# A nanobody against an NTF2 family protein

The starting design is a nanobody (VHH) modeled against a nuclear transport factor 2 family protein from Lactobacillaceae. All structures here are computed, and the effects on binding are estimates that no experiment has tested.

Target sequence: MSLEELENKQAISEVISKFSALELDVDKQSELFTPDTHIEIFMDGNKVLEANGRQEMKEKFGTLTAEKSYHMNGQQVITLESAEKAIDLHYCKATLIAKDKEGNTTITTNYIRYTDTLVKQEGKWLISNRHQEFVITDTRPFNA

Starting nanobody: EVQLVESGGGLVQAGGSLRLSCVASGINDFSNVLAWYRQPPGNERDWVATINDDPSWEADSVKGRFTVSRDNAKNTLYLQMNSLEPEDTATYYCWDVKHTIWGQGTLVTVSS

Structure prediction before any mutation:
């Protein structure tokens, strides 16, 4: 593995980690995507949401709120297809505390698999395509 | 046994409106995530709209024309379809995230 390949994989890993570290700050998260990005979300094999471009991403994802969130990234496999294109496969355990429609506090744990296509534009790696699959979702009462 | 039952389809001229309904038999409560899909003749099933309790989202092809909503007291999911186009012709299906069985759907035909 060349130094250039190692530097590119490290930069991509930092983009992915930064996305999760921003938690629910969708405005800042959108800056990690290409302007014309495409995002699809799946549950149980069915598409439940899509967004085209940063503006749609902010509008659609900005409606998802929680009182607390904690995103923990897991396994990551980065494949460099070229010096300017990559595929990133990673997992994330996302925990959310929120109120349901009846005012009860709940804890939701999402086990998410991401397949991201990234491109290098003006020296920056940006997400150009995201397939986000909620593999397991578990919601329980939360007694704080 | 859970069954999802779609209704309200029919023949309508382009520019017209229809309201589709979906009820569940065998349970009293829909889950928090519900969606509509459509299958045009000879094509794959496409996502149309999702509602997660309050917020909702629509596919770009129907944004501004279709509205998804739910009435929890009646355990009913709705799809209000306005400004219908011939490309909206399809069998429409509802879906509940906790129930993966597809019903027969309801046919919408939009004539030019």
């Amino acid at each position: 593995m060349s130094l250039e390949e190692l530097e590119n994989k490290q930069a991509i890993s930092e983009v992915i980690s930064k996305f999760s570290a921003l938690e629910l700050d969708v405005d800042k998260q959108s800056e990690l995507f290409t302007p014309d990005t495409h995002i699809e979300i799946f549950m149980d094999g069915n598409k439940v949401l899509e967004a085209n471009g940063r503006q749609e991403m902010k509008e659609k994802f900005g409606t998802l709120t929680a009182e607390k969130s904690y995103h923990m990234n897991g396994q990551q496999v980065i494949t460099l297809e070229s010096a300017e294109k990559a595929i990133d496969l990673h997992y994330c355990k996302a925990t959310l505390i929120a109120k349901d429609k009846e005012g009860n506090t709940t804890i939701t744990t999402n086990y998410i698999r991401y397949t991201d296509t990234l491109v290098k534009q003006e020296g920056k790696w940006l997400i150009s395509n995201r397939h986000q699959e909620f593999v397991i979702t578990d919601t329980r009462p939360f007694n704080a | 046994e859970v069954q999802l039952v779609e209704s309200g389809g029919g023949l309508v001229q382009a520019g017209g409106s229809l309201r589709l309904s979906c009820v569940a038999s065998g349970i009293n409560d829909f889950s928090n995530v519900l969606a509509w899909y459509r299958q045009p003749p000879g094509n794959e099933r496409d996502w149309v709209a999702t509602i997660n309790d309050d917020p909702s989202w629509e596919a770009d092809s129907v944004k501004g024309r279709f509205t998804v909503s739910r009435d929890n007291a009646k355990n009913t999911l709705y799809l209000q379809m306005n400004s219908l186009e011939p490309e909206d012709t399809a069998t429409y299906y509802c879906w509940d995230v906790k129930h993966t069985i597809w019903g027969q759907g309801t046919l919408v035909t939009v004539s030019s």

Residues are numbered sequentially along each chain, without an antibody numbering scheme. The nanobody lies along a target strand, with framework Trp47 covering the target's Lys47 through Glu50. Framework Tyr37 and CDR2 Thr50 hydrogen-bond to that strand's backbone. Nearby, CDR2 Trp57 rests against the target's Leu49, Lys60 and Leu64, while CDR3 meets its Met43, Asn46 and Val48.

Each mutant is made from and compared with the parent sequence, meaning the best design so far. All edits are in the nanobody.

## 1. Positions 53, 55 and 57

The mutant with p.Asp53Asn, p.Pro55Arg and p.Trp57Leu, all in CDR2, scores far below the parent sequence and is dropped. In the parent, Asp53 lies against target Lys101 and Pro55 grazes target Thr63. Trp57 supplies broad packing, plus hydrogen bonds to target Thr63 and the Lys60 backbone. Leucine offers less surface and no side-chain hydrogen bonds, but the mutant has no reliable pose, and the three effects cannot be separated.

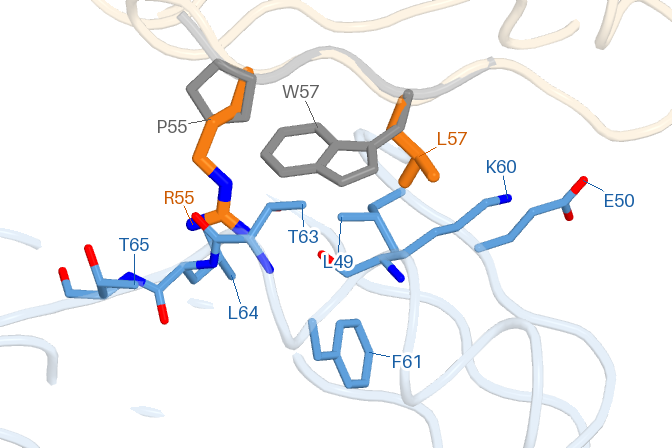
Edits p.Trp57Leu and p.Pro55Arg overlaid on the parent's pose near target Leu49, Lys60, Thr63 and Leu64, with old side chains gray, new ones orange and target residues blue. Throughout, dashed lines are the polar contacts of just the one model drawn; the text goes by what most predictions agree on, which may be fewer bonds.

## 2. Position 50

With p.Thr50Val alone, the nanobody is far less likely to bind, by the model, so threonine stays. Thr50 in CDR2 both touches target Val48 and hydrogen-bonds to its backbone. Valine has nearly the same shape, with a methyl replacing the hydroxyl, yet the model finds no convincing placement for the mutant. The hydroxyl probably anchors the nanobody to the strand.

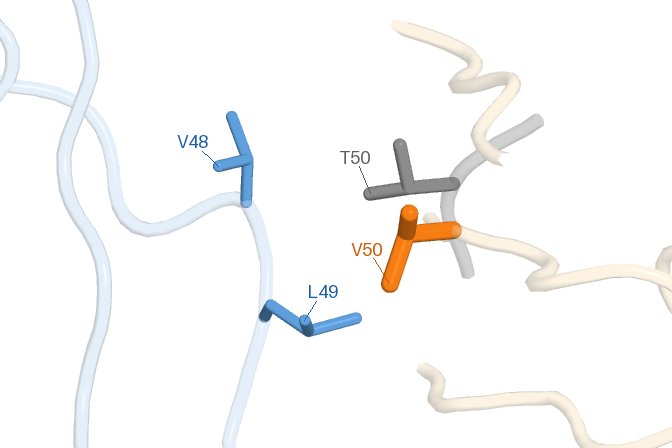
Edit p.Thr50Val beside target Val48 and Leu49.

## 3. Positions 55, 57 and 58

The predicted effect of p.Pro55Gly, p.Trp57Tyr and p.Glu58Arg is strongly negative, and none is kept. Besides the contacts of Pro55 and Trp57, the parent has a hydrogen bond from the Glu58 backbone to target Lys60. Glycine may loosen CDR2, tyrosine shrinks its aromatic surface, and arginine brings positive charge near a lysine. Without a dependable pose, these remain possibilities.

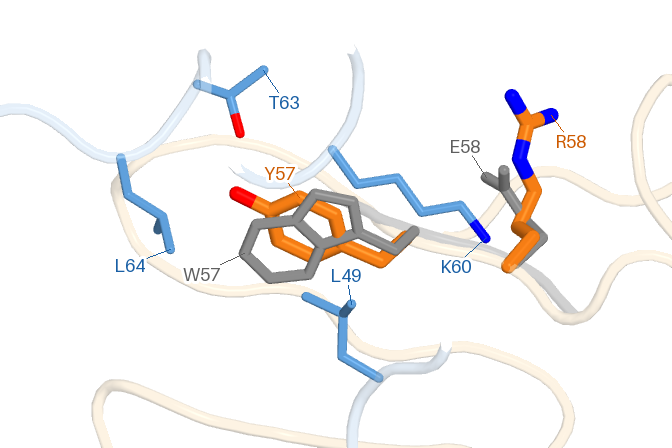
Edits p.Trp57Tyr and p.Glu58Arg superimposed on the parent's pose, with target Leu49, Lys60, Thr63 and Leu64.

## 4. Position 100

The CDR3 edit p.Thr100Lys scores above the parent sequence and is carried forward. Threonine only brushes Asp44 in a target loop, whereas lysine lies against it and forms a salt bridge. Longer reach and complementary charge plausibly explain the gain, which comes even though nanobody Asp53 loses contact with target Lys101.

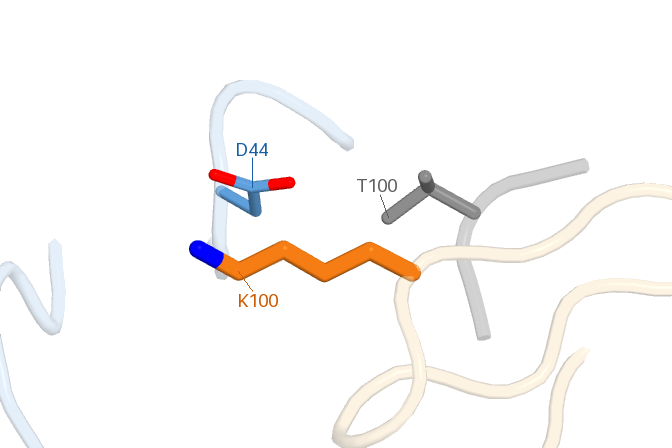
Edit p.Thr100Lys next to target Asp44.

## 5. Positions 30, 52 and 57

Combining p.Phe30Lys, p.Asn52Trp and p.Trp57Phe makes binding more likely, by the model, and this mutant becomes the parent sequence. CDR2 Asn52 has no lasting target contact, but Trp52 settles against the target's Ile41, Met43, Leu49, Leu64 and Phe134. Covering this hydrophobic patch with a large ring is the likeliest source of the gain, although no mutant isolates it.

Phe57 preserves the packing on target Leu49, Lys60 and Leu64, and CDR1 position 30 has no stable contact before or after. Elsewhere, nanobody Pro55 gains packing on target Thr63, while Tyr37 loses packing on target Lys47.

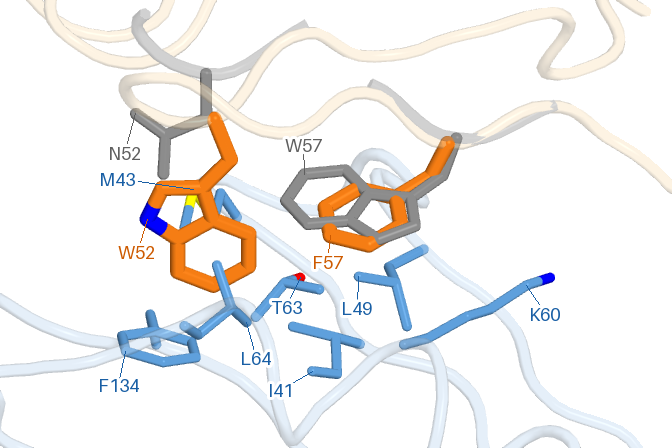
Edits p.Trp57Phe and p.Asn52Trp among target Ile41, Met43, Leu49, Lys60, Leu64 and Phe134.

## 6. Positions 28, 54 and 99

The mutant carrying p.Asn28Ser, p.Asp54Glu and p.His99Tyr scores about level with the parent sequence, which is retained. Positions 28 in CDR1 and 99 in CDR3 make no persistent target contact in either form. CDR2 Asp54 already has a salt bridge to target Lys101. The longer glutamate keeps it and adds packing, with no evident net benefit.

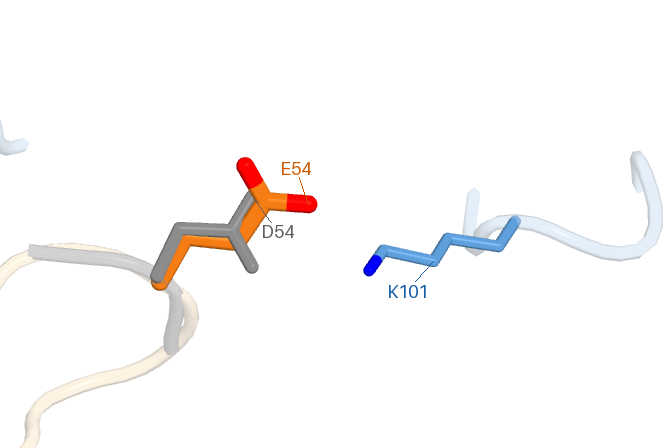
Edit p.Asp54Glu beside target Lys101.

## 7. Positions 53, 57 and 100

Together, p.Asp53Asn, p.Phe57Pro and p.Lys100Arg have a large negative predicted effect and are discarded. Pro57 holds only target Leu49, giving up Lys60 and Leu64. Nanobody Trp52 also loses target Leu64, and Asp54 loses its salt bridge.

Some contacts are gained. Asn53 reaches target Leu64, and the Glu58 backbone bonds to target Lys60. Arg100 forms a salt bridge with target Asp44, which Lys100 only skims in this parent. These gains appear too small to offset the disturbed CDR2 packing.

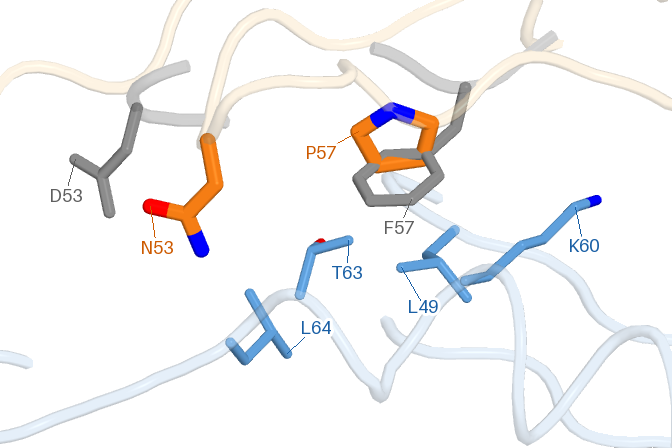
Edits p.Phe57Pro and p.Asp53Asn near target Leu49, Lys60, Thr63 and Leu64.

## 8. Position 57

On its own, p.Phe57Arg scores far below the parent sequence, so phenylalanine remains. Arginine still touches target Leu49, but trades packing on Lys60 and Leu64 for hydrogen bonds to Thr63 and the Lys60 backbone. Polar contacts also appear at nanobody Trp47, Asp60 and Lys63. Meanwhile, Trp52 again loses target Leu64, and Asp54 its pairing with target Lys101. This single edit suggests that extra polar contacts cannot replace a ring's fit against nonpolar surface.

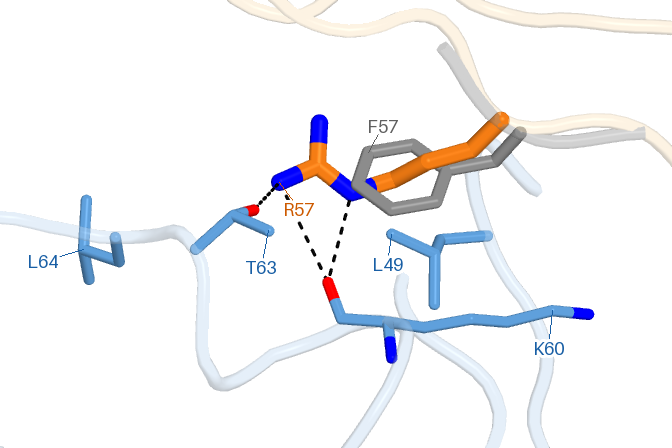
Edit p.Phe57Arg with target Leu49, Lys60, Thr63 and Leu64.

## 9. Positions 57, 59 and 100

By the model, p.Phe57Leu, p.Ala59Ile and p.Lys100Tyr leave the nanobody much less likely to bind, and the parent sequence stands. Leucine removes the ring at 57. Isoleucine adds bulk where CDR2 Ala59 just meets target Glu50, and tyrosine removes the positive charge near target Asp44. No trustworthy pose emerges to show which matters most.

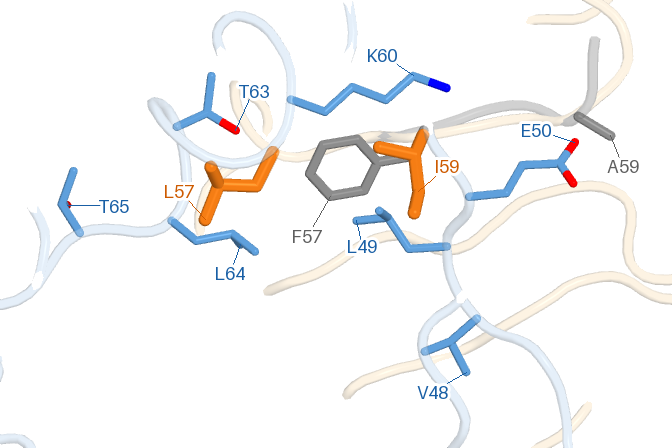
Edits p.Phe57Leu and p.Ala59Ile placed on the parent's pose near target Leu49, Glu50, Lys60 and Leu64.

## 10. Positions 57, 97 and 100

For p.Phe57Tyr, p.Val97Ile and p.Lys100Ile, the predicted effect is sharply negative, and the mutant is set aside. Tyr57 keeps target Leu49 and Lys60 and hydrogen-bonds to Thr63 and the Lys60 backbone, but loses Leu64. In CDR3, Ile97 contacts target Met43 as valine does, and Ile100, like lysine, hardly reaches target Asp44. The lost leucine contact or the lost charge may contribute, but these modest changes do not fully explain so large a drop.

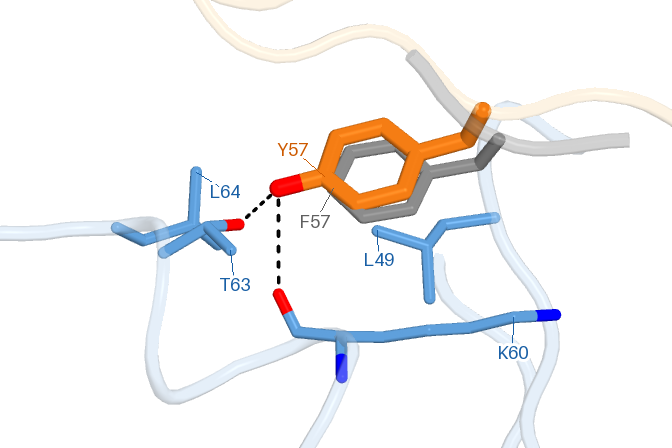
Edit p.Phe57Tyr against target Leu49, Lys60, Thr63 and Leu64.

## 11. Positions 50, 54 and 97

A mutant with p.Thr50Tyr, p.Asp54Gln and p.Val97Trp scores far below the parent sequence and goes no further. The model cannot place it with confidence. Large rings replace small side chains that fit against target Val48 and Met43, and neutral glutamine cannot form Asp54's salt bridge to target Lys101. Crowding and lost polar contacts are both plausible causes.

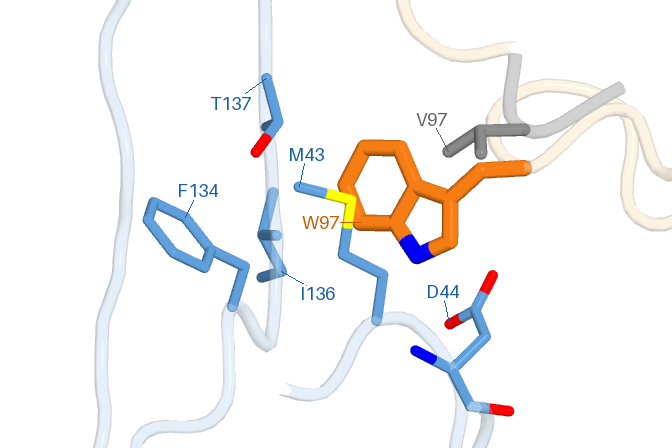
Edit p.Val97Trp near target Met43, Asp44 and Phe134.

## 12. Positions 54, 56 and 97

The predicted effect of p.Asp54Glu, p.Ser56Thr and p.Val97Ala is positive, and all three enter the parent sequence. Glu54 maintains the salt bridge to target Lys101, and CDR2 position 56 has no steady contact either way. Ala97 retreats to a glancing touch on target Met43. These contacts do not explain the gain. Since p.Asp54Glu also appears in the neutral mutant 6, the other edits may matter more, perhaps by easing local packing.

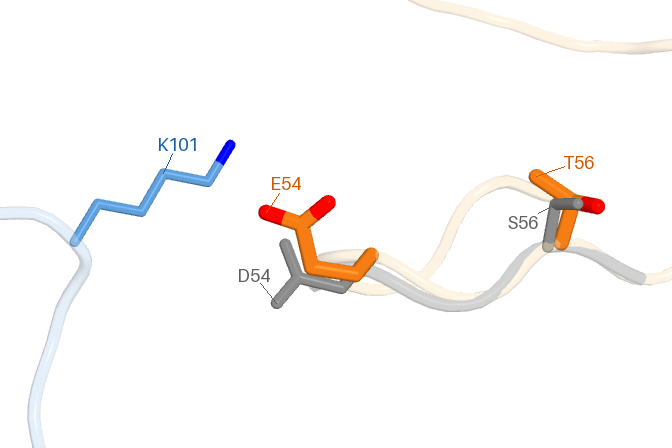
Edits p.Asp54Glu and p.Ser56Thr, with target Lys101.

## 13. Positions 50, 54 and 95

With p.Thr50Leu, p.Glu54Asp and p.Trp95Ser, binding is far less likely, by the model, and the edits are rejected. No credible pose results. Leucine lacks Thr50's hydroxyl, and serine cannot cover the target's Met43, Asp44 and Asn46 as CDR3 Trp95 does. Aspartate at 54 serves in earlier parents, making it the least likely cause.

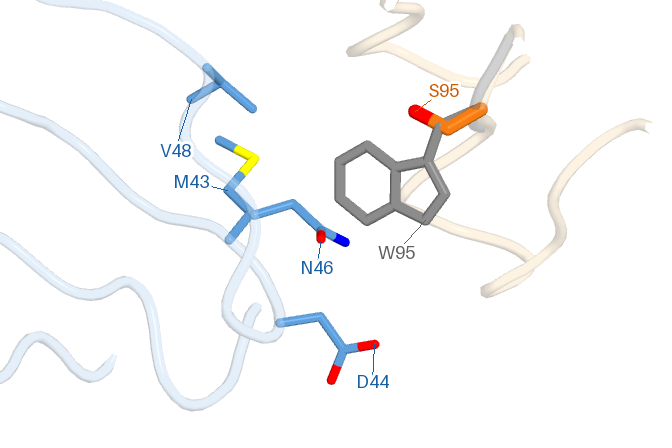
Edit p.Trp95Ser overlaid on the parent's pose near target Met43, Asp44, Asn46 and Val48.

## 14. Position 50

The single edit p.Thr50Tyr scores far below the parent sequence and is not adopted. The pose is again uncertain. Tyrosine has a hydroxyl, but carries it at the end of a bulky ring, probably too far out to reproduce threonine's bond to the target Val48 backbone. Read alongside p.Thr50Val, this suggests that both the polar group and its placement matter.

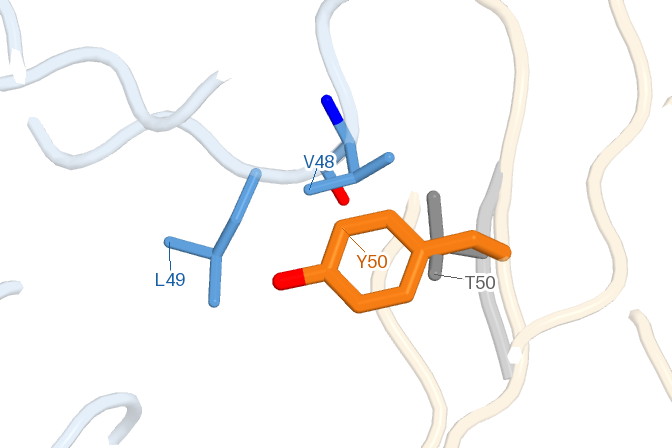
Edit p.Thr50Tyr superimposed on the parent's pose beside target Val48 and Leu49.

## 15. Positions 50, 95 and 97

Edits p.Thr50Leu, p.Trp95His and p.Ala97Ile have a strongly negative predicted effect, leaving the parent sequence unchanged. Histidine offers less surface than Trp95, and isoleucine adds bulk beside target Met43. With no reliable pose and the Thr50 hydroxyl also gone, neither CDR3 edit can be judged separately.

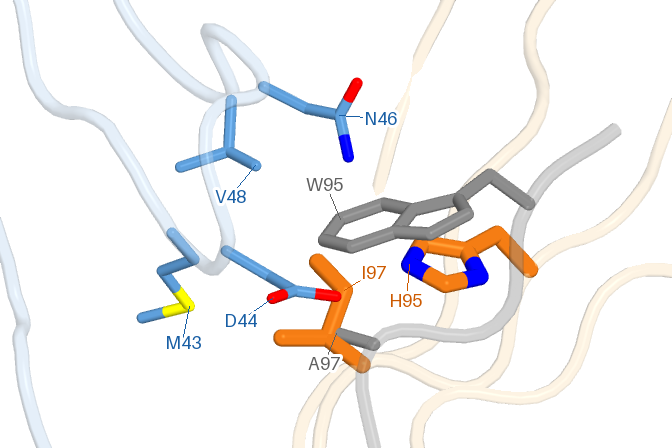
Edits p.Trp95His and p.Ala97Ile near target Met43, Asp44, Asn46 and Val48.

## The final design and what the target favors

Mutant 12 is the best overall, scoring far above the starting design with a confidently modeled interface. It carries p.Phe30Lys, p.Asn52Trp, p.Asp54Glu, p.Ser56Thr, p.Trp57Phe, p.Val97Ala and p.Thr100Lys.

Final nanobody: EVQLVESGGGLVQAGGSLRLSCVASGINDKSNVLAWYRQPPGNERDWVATIWDEPTFEADSVKGRFTVSRDNAKNTLYLQMNSLEPEDTATYYCWDAKHKIWGQGTLVTVSS

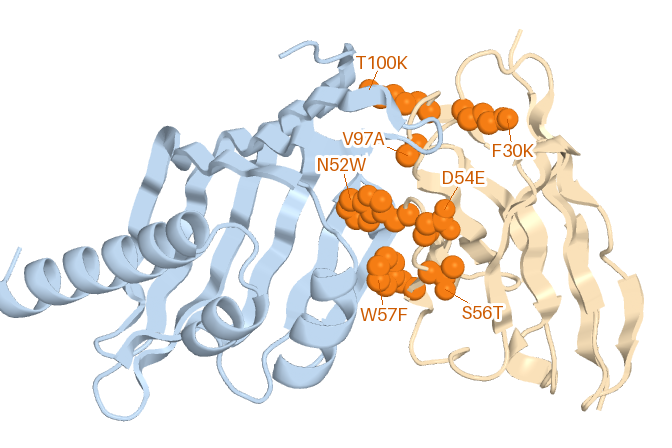
The whole final complex, with the target pale blue, the nanobody pale orange and side chains that differ from the start as orange spheres.

The predictions favor a nanobody that grips the target's Lys47–Glu50 strand and covers the neighboring hydrophobic patch. At the strand, they favor threonine at 50, whose short side chain bonds to the target Val48 backbone. Tyr37 and Trp47 support this contact but are never varied.

Over the patch, the favored pair is Trp52 and Phe57, both reaching target Leu49 and Leu64. Trp95 covers target Met43, Asp44 and Asn46, though it is never replaced in isolation, and a small residue suffices at 97. At the edges, the models favor an acidic residue at 54 facing target Lys101 and lysine at 100 beside target Asp44.

The predictions argue against removing the hydroxyl or adding bulk at 50, and against arginine at 57. Leucine, proline and tyrosine at 57 also fare poorly, though only alongside other edits. Above all, they discourage trading the aromatic packing around target Leu64 for additional polar contacts.